The target was a sulfate transporter from Dactylosporangium, possibly a single domain of it.

Target sequence: MISVDGELTVMNAAEQHERLLRALGDSPLEVGLAGVTELDTAGLQVLLLLSREAARRGVAVSFAGHSPAVLDVLELVGLSPSLEVDS

Starting nanobody, numbered sequentially rather than by an antibody scheme: DVQLVESGGGLVQAGGSLGLSCAASGTISRIIRMGWYRQAPGKQREMVATSIRDRRINYADSAKGRFTISRDNAKNTVYLQMNSLKPEDTAVYYCNYLLQISELSQEEYWGQGTQVTVSS

The predicted pose of the binder on its target:
Amino acid sequence: MISVDGELTVMNAAEQHERLLRALGDSPLEVGLAGVTELDTAGLQVLLLLSREAARRGVAVSFAGHSPAVLDVLELVGLSPSLEVDS
Amino acid sequence: DVQLVESGGGLVQAGGSLGLSCAASGTISRIIRMGWYRQAPGKQREMVATSIRDRRINYADSAKGRFTISRDNAKNTVYLQMNSLKPEDTAVYYCNYLLQISELSQEEYWGQGTQVTVSS
Repeated sequence: MISVDGELTVMNAAEQHERLLRALGDSPLEVGLAGVTELDTAGLQVLLLLSREAARRGVAVSFAGHSPAVLDVLELVGLSPSLEVDS
Repeated sequence: DVQLVESGGGLVQAGGSLGLSCAASGTISRIIRMGWYRQAPGKQREMVATSIRDRRINYADSAKGRFTISRDNAKNTVYLQMNSLKPEDTAVYYCNYLLQISELSQEEYWGQGTQVTVSS
């Protein structure tokens, strides 16, 4: 499991995206979100892009331990941990 | 809920052929990957063949040139045609689907397995 702690925002989105992509290998990857204290649109895109790249590679990725900050943003944009993919 | 059912296993002589199928039933969301894996006694489960969104097909080195993966999207079914079978192909063969459940949720499903035995 790889964890994201603190902010996941425009301030560090590129760095976190690269970090998570490097962790994405041939085995299932679990991403822990319990420590995320702030999430903006750029941070959400990091999670979505990782999920899409994993699907493109045919590798499982899962997100667990959603913090209140993450849940608030997902609800605001109409996404939840169990919502369907795509617009 | 999703269920995978393998069929087509059995006993075959070396040099023979066998076709496996795996049908998915239940609430089938977007399929990311369909694949066949096998596990021989005392060995780790290994990939045999995978089909990723109908665009990429991967084969294990031991299967190349002898095995062919195909799919019928209308029936949510994946197939494995095994030709020129060898005793070392003896294993339990499992199908595996990776499904996109939601934007941030993917799940793997495994069949119960079907025995393939190749006699010398």

All structures and effects on binding were computed from models of the complex, not measured.

Round 1 made the binder edits R30H in CDR1 and S102V in CDR3. The starting design had no reliable placement on the target, so the old residues had no assignable contacts. The pair was predicted to weaken binding. The variant could not be placed either, leaving the result unexplained, and the start remained the template, the best design so far.

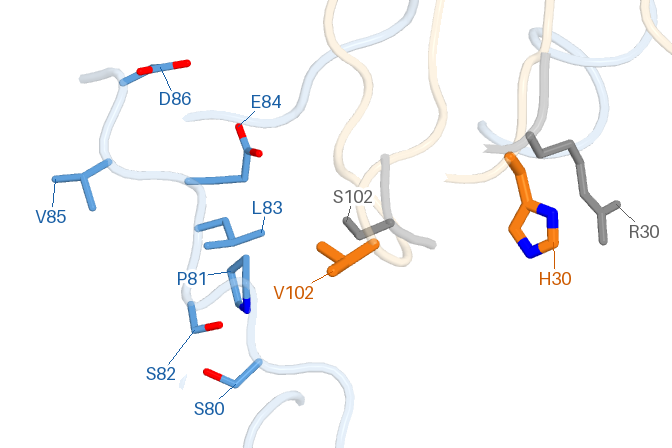
R30H and S102V, with old side chains in gray, new ones in orange and target residues Ser80 to Asp86 in blue. The close-ups each come from a single predicted structure, whose polar contacts are dashed; the text follows the consensus of the predictions, so the two can differ.

Round 2 exchanged two CDR3 leucines, neither with known contacts, for aromatic residues through L98F and L104F. Predicted binding weakened. The larger side chains brought no dependable pose from which to infer a cause.

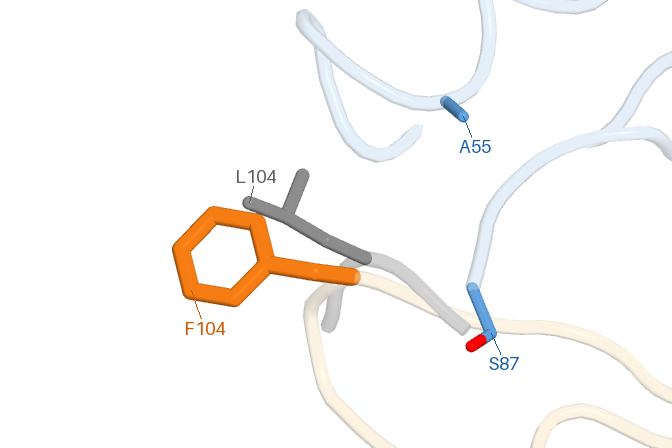
L104F with target Ala55 and Ser87, the old binder overlaid on the new pose.

Round 3 tried R33K, I101D and S102E on the same unplaced template. These edits were also predicted to weaken binding. CDR3 gained two negative charges, but what they faced remained uncertain.

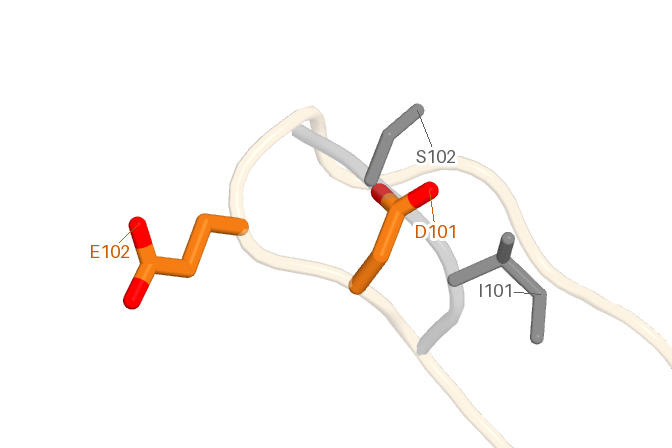
I101D and S102E, the old binder overlaid on the new pose, with no target residue near enough to draw.

Round 4 introduced Q106H and E107K in CDR3, again at positions without known partners. The pair was predicted to strengthen binding greatly, and this variant became the template. In a now credible pose, binder His106 packed against target Ser51, Ala54, Ala55, Ala60 and Val61. It hydrogen-bonded to the side chain of that serine and the backbones of Ser51 and Val61, and its own backbone also paired with Val61. Binder Lys107 made no lasting contact. The histidine, a flat polar ring lodged between a helix and a strand, was the likelier contributor, although the edits were not tested separately.

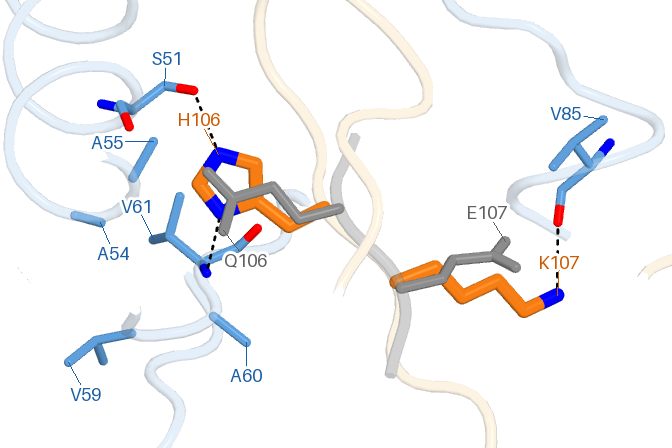
Q106H and E107K with target residues including Ser51, Ala54, Ala55 and Val61.

Round 5 changed CDR2 with I52V and R53N. Binder Ile52 had rested on target Gly58, while Arg53 only grazed target Ala55. Predicted binding strengthened, and both edits were carried forward. Val52 kept the glycine contact, which binder Ile32 now shared, and Asn53 hydrogen-bonded to the backbones of target Ala55 and Arg56. A short amide probably suited the exposed backbone at this helix end better than a long arginine did.

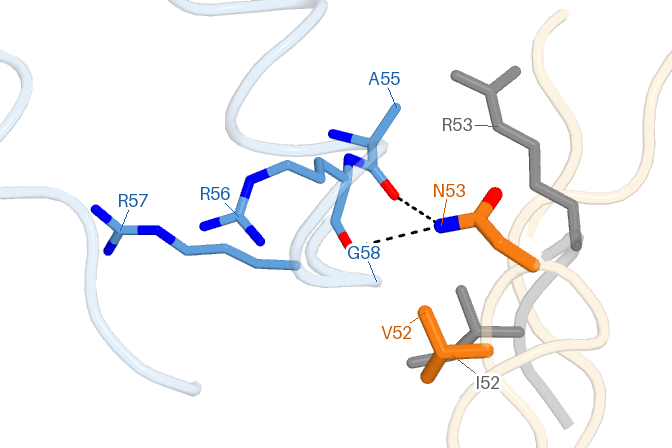
I52V and R53N with target Ala55, Arg56, Arg57 and Gly58.

Round 6 combined R30L, R33G and K107E. In the template, Arg30 brushed target Ala55, Arg33 hydrogen-bonded to the backbone of target Gly58, and Lys107 now lay against target Asp86 and bonded to its backbone. The combination was predicted to weaken binding sharply and was discarded. None of the new residues held a contact, the pose shifted, and binder Ile32, Arg56 and Glu103 lost interactions too. Removing a backbone anchor and putting an acid near target Asp86 were both plausible costs.

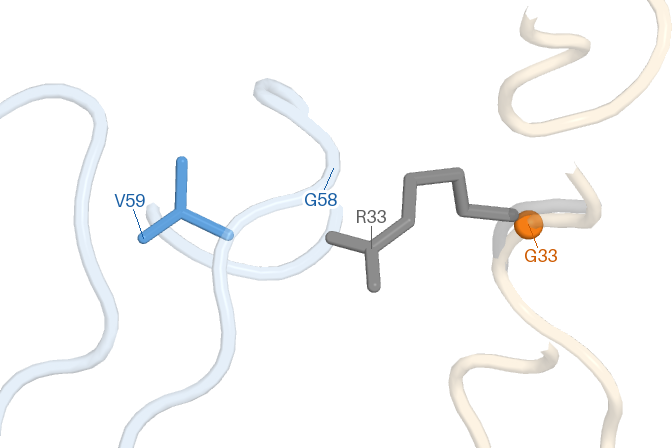
R33G with target Gly58 and Val59.

Round 7 paired N53T with H106Q. Binder Asn53 had bonded to the target's helix end, and His106 had sat between helix and strand. Binding was predicted to be much weaker. Thr53 had no stable partner, while Gln106 retained hydrogen bonds to target Ser51 and Val61 but lost the ring's packing. Binder Gln100 gained a bond to target Ser51, and binder Arg56 lost one to target Arg57. Hydrogen bonds alone may not have sufficed at position 106, though the loss at 53 could also explain the result.

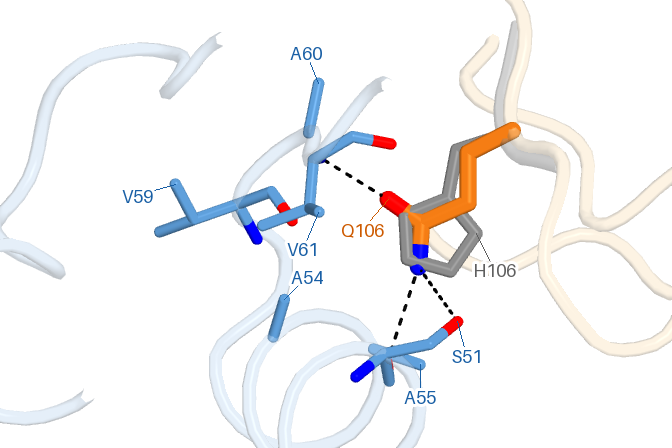
H106Q with target residues including Ser51, Ala54, Ala60 and Val61.

Round 8 applied R55D, I57T and S105R to three binder residues that had no persistent target contact. The set was predicted to strengthen binding and entered the template. Asp55 and Thr57 stayed off the interface, but Arg105 lay against target Asp86 and formed a salt bridge with it. Binder Ser102 gained hydrogen bonds to target Leu83 and Glu84, and the backbone of binder Glu103 gained one to that glutamate. The charge pair may have steadied CDR3 along this acidic stretch.

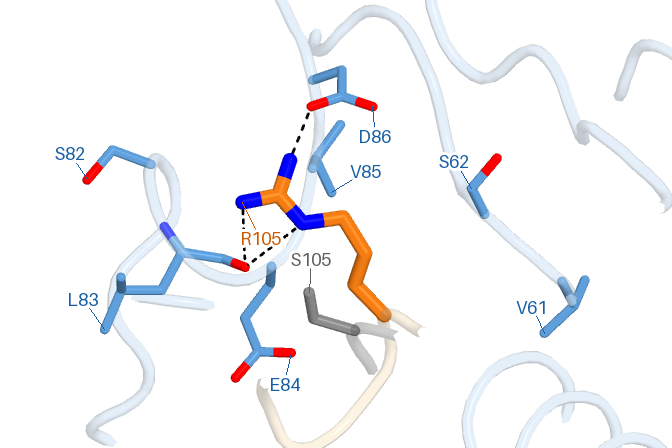
S105R with target residues including Leu83, Glu84 and Asp86.

Round 9 tested S102R and L104T. Ser102 had bonded to target Glu84 and the backbone of Leu83, while Leu104 had nestled among target Leu47, Leu48, Phe63 and Glu84. Predicted binding fell steeply. Arg102 touched the serine's partners without its hydrogen bonds. Thr104 kept its backbone bonds and added a bond to target Glu84, but packed only against target Leu48 and Phe63. A small polar side chain probably filled this mostly hydrophobic patch poorly.

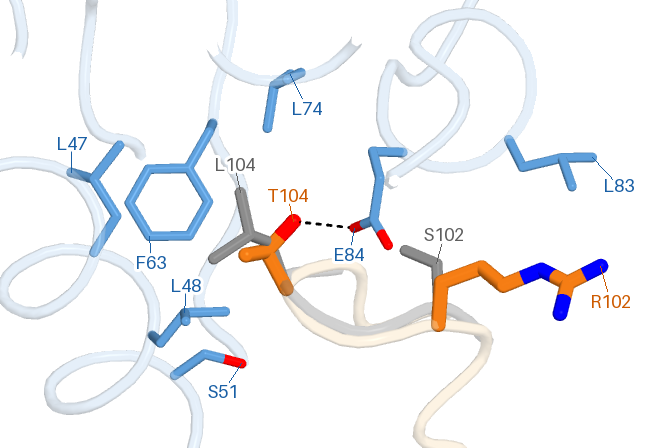
S102R and L104T with target residues including Leu47, Leu48, Phe63, Leu83 and Glu84.

Round 10 brought in I32M, L104W and H106W. Binder Ile32 had touched target Ala55 and Gly58, Leu104 the hydrophobic patch, and His106 the site around target Ser51. The edits were predicted to weaken binding greatly. No trustworthy pose remained, perhaps because the tryptophans were too bulky for these neighboring sites.

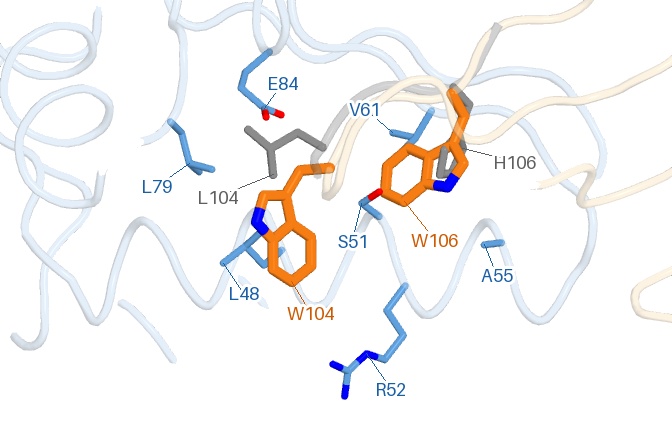
L104W and H106W overlaid on the template's pose, with target residues including Leu48, Ser51 and Val61.

Round 11 made E103D, R105P and H106Q. Glu103 had contacted target Leu79 and Glu84, Arg105 had paired with target Asp86, and His106 had bridged target Ser51 and Val61. Much weaker binding was predicted, and the binder could no longer be placed reliably. Proline removed the positive charge and may have distorted the loop, but its share of the loss could not be separated.

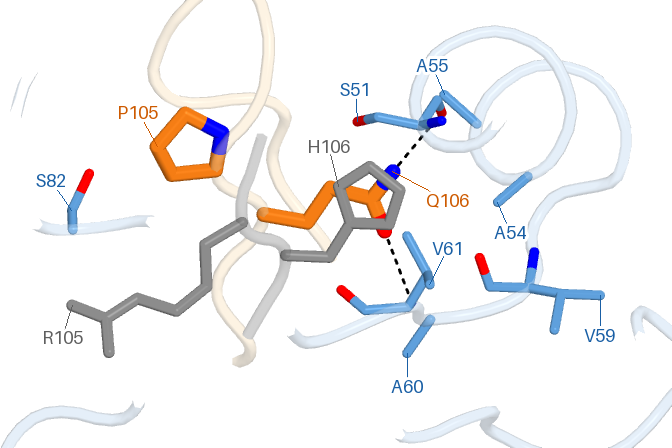
R105P and H106Q with target residues including Ser51, Val61 and Ser82.

In round 12, R33L and L104F replaced the arginine bonded to target Gly58 and the leucine in the hydrophobic patch. This was predicted to weaken binding severely, and the pose became uncertain. A leucine side chain could not supply the hydrogen bond, and phenylalanine, though hydrophobic, may have fitted the patch less well.

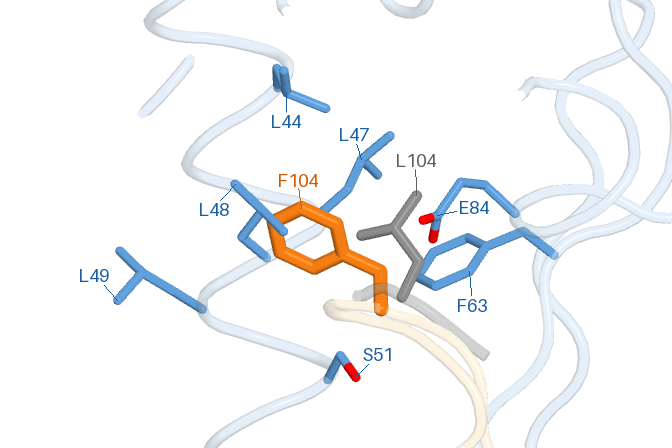
L104F overlaid on the template's pose, with target residues including Leu47, Leu48 and Phe63.

Round 13 joined R33M to R56T. Binder Arg33 had held the target's Gly58 backbone, whereas binder Arg56 only skimmed target Arg56, Arg57 and Gly58. Predicted binding was far weaker, with no dependable pose. Methionine offered length without a hydrogen-bond donor, making position 33 a reasonable but unproven suspect.

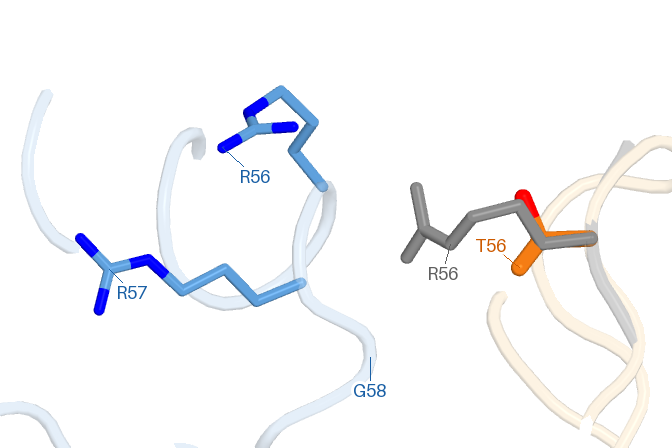
Binder R56T overlaid on the template's pose, with target Arg56, Arg57 and Gly58.

Round 14 tried L98A and L104E. Leu98 had covered target Val59 and Ala60, and Leu104 had lain against target Leu47, Leu48 and Phe63. The pair was predicted to weaken binding greatly. New contacts could not be assigned, but alanine likely gave up packing, and glutamate would have put a charge in a greasy site beside target Glu84.

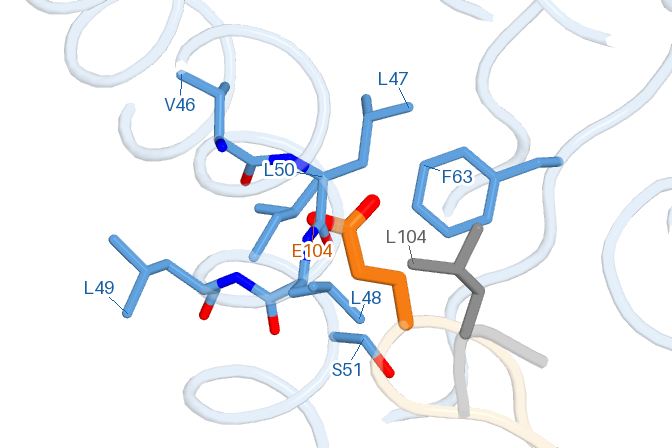
L104E overlaid on the template's pose, with target residues including Leu47, Leu48 and Phe63.

Round 15 made R105G and H106Q, at the binder's partners for target Asp86 and Ser51. A large drop in predicted binding followed. Gly105 merely brushed target Ser82, and Gln106 kept only bonds to the backbones of target Ser51 and Val61. Binder Ser102 and Glu103 lost the hydrogen bonds that had arrived with Arg105, supporting the idea that the arginine held the loop in place.

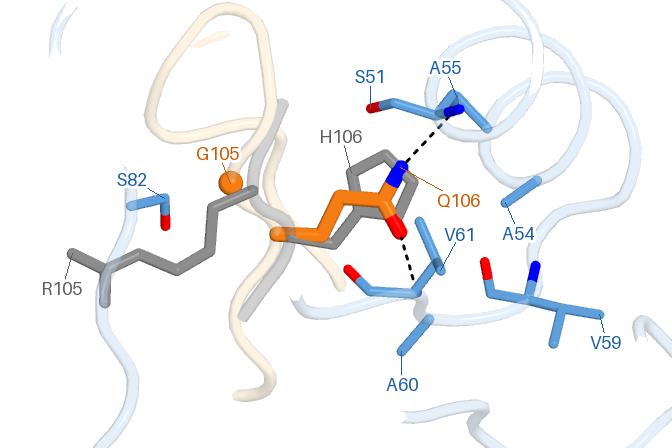
R105G and H106Q with target residues including Ser51, Val61 and Ser82.

Round 16 introduced R30Y and L98P. Arg30 had scarcely reached target Ala55, while Leu98 had rested on target Val59 and Ala60. The edits were predicted to weaken binding sharply, and no clear pose emerged. Proline may have disrupted the backbone at the base of CDR3.

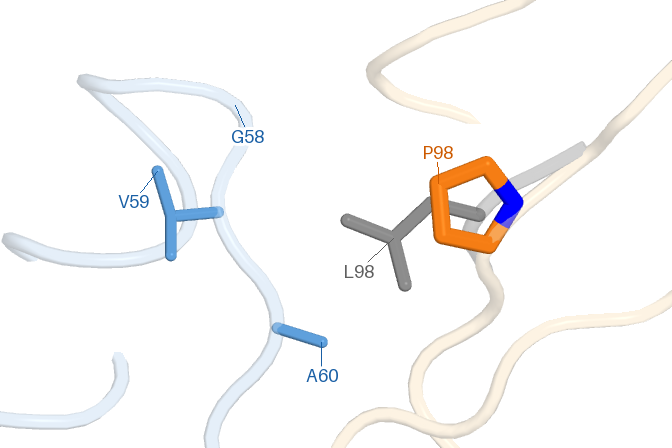
L98P overlaid on the template's pose, with target Gly58, Val59 and Ala60.

Round 17 combined I32F and N53I. Ile32 had leaned on target Ala55 and Gly58, and Asn53 had bonded to the backbones of target Ala55 and Arg56. Binding was predicted to weaken by a wide margin. Phe32 kept only the alanine contact, though binder Arg33 now packed against the glycine, and Ile53 hardly touched the target. The loss of the amide's hydrogen bonds was a likely cost, as in round 7.

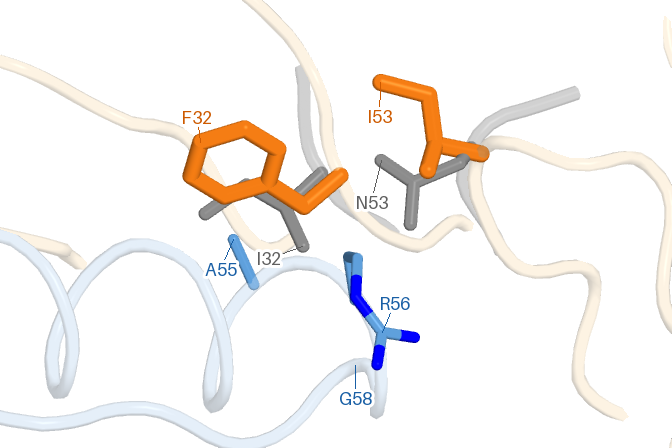
I32F and N53I with target Ala55, Arg56 and Gly58.

Round 18 tested R105H and H106Q, replacing the salt bridge to target Asp86 and the ring beside target Ser51. The pair was predicted to weaken binding. His105 lay against target Glu84 instead, Gln106 bonded only to target backbone, and binder Ser102 and Glu103 again lost their hydrogen bonds. The packing of His105 may explain why the setback was smaller than with glycine in round 15.

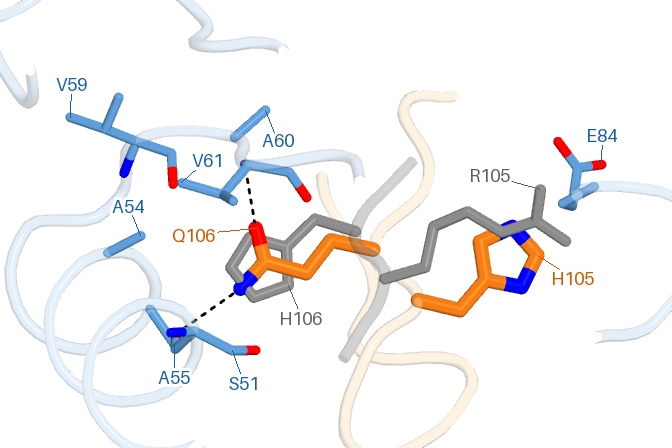
R105H and H106Q with target residues including Ser51, Val61 and Glu84.

The best design overall was the template from round 8, carrying I52V, R53N, R55D, I57T, S105R, Q106H and E107K. It had a confidently modelled interface and was predicted to bind far more strongly than the start.

Final sequence: DVQLVESGGGLVQAGGSLGLSCAASGTISRIIRMGWYRQAPGKQREMVATSVNDDRTNYADSAKGRFTISRDNAKNTVYLQMNSLKPEDTAVYYCNYLLQISELRHKEYWGQGTQVTVSS

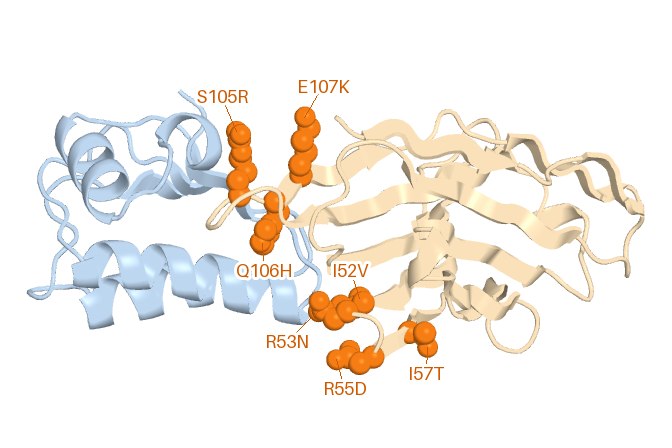
The final complex, with the target in pale blue, the binder in pale orange and side chains changed from the start as orange spheres.

For this target, the predictions favored an interface carried mainly by CDR3, although edits always came in groups and each position's role was therefore inferred. Binder position 106 suited a compact ring that could both pack and hydrogen-bond, as histidine did between target Ser51 and Val61. Leucine suited position 104, against target Leu47, Leu48 and Phe63, and position 98, against target Val59 and Ala60. Along the target's stretch from Leu83 to Asp86, the models favored a long positive side chain at 105, a small hydroxyl at 102 and a backbone bond from 103. Around the target's helix end and Gly58, they favored hydrogen-bond donors, binder Arg33 and Asn53, flanked by the modest aliphatic side chains of Ile32 and Val52.

The predictions disfavored designs that removed those donors, gave up the salt bridge at 105, or put glutamine or tryptophan at 106. They likewise argued against aromatic, polar or acidic residues at 104, alanine at 98, and proline at 98 or 105.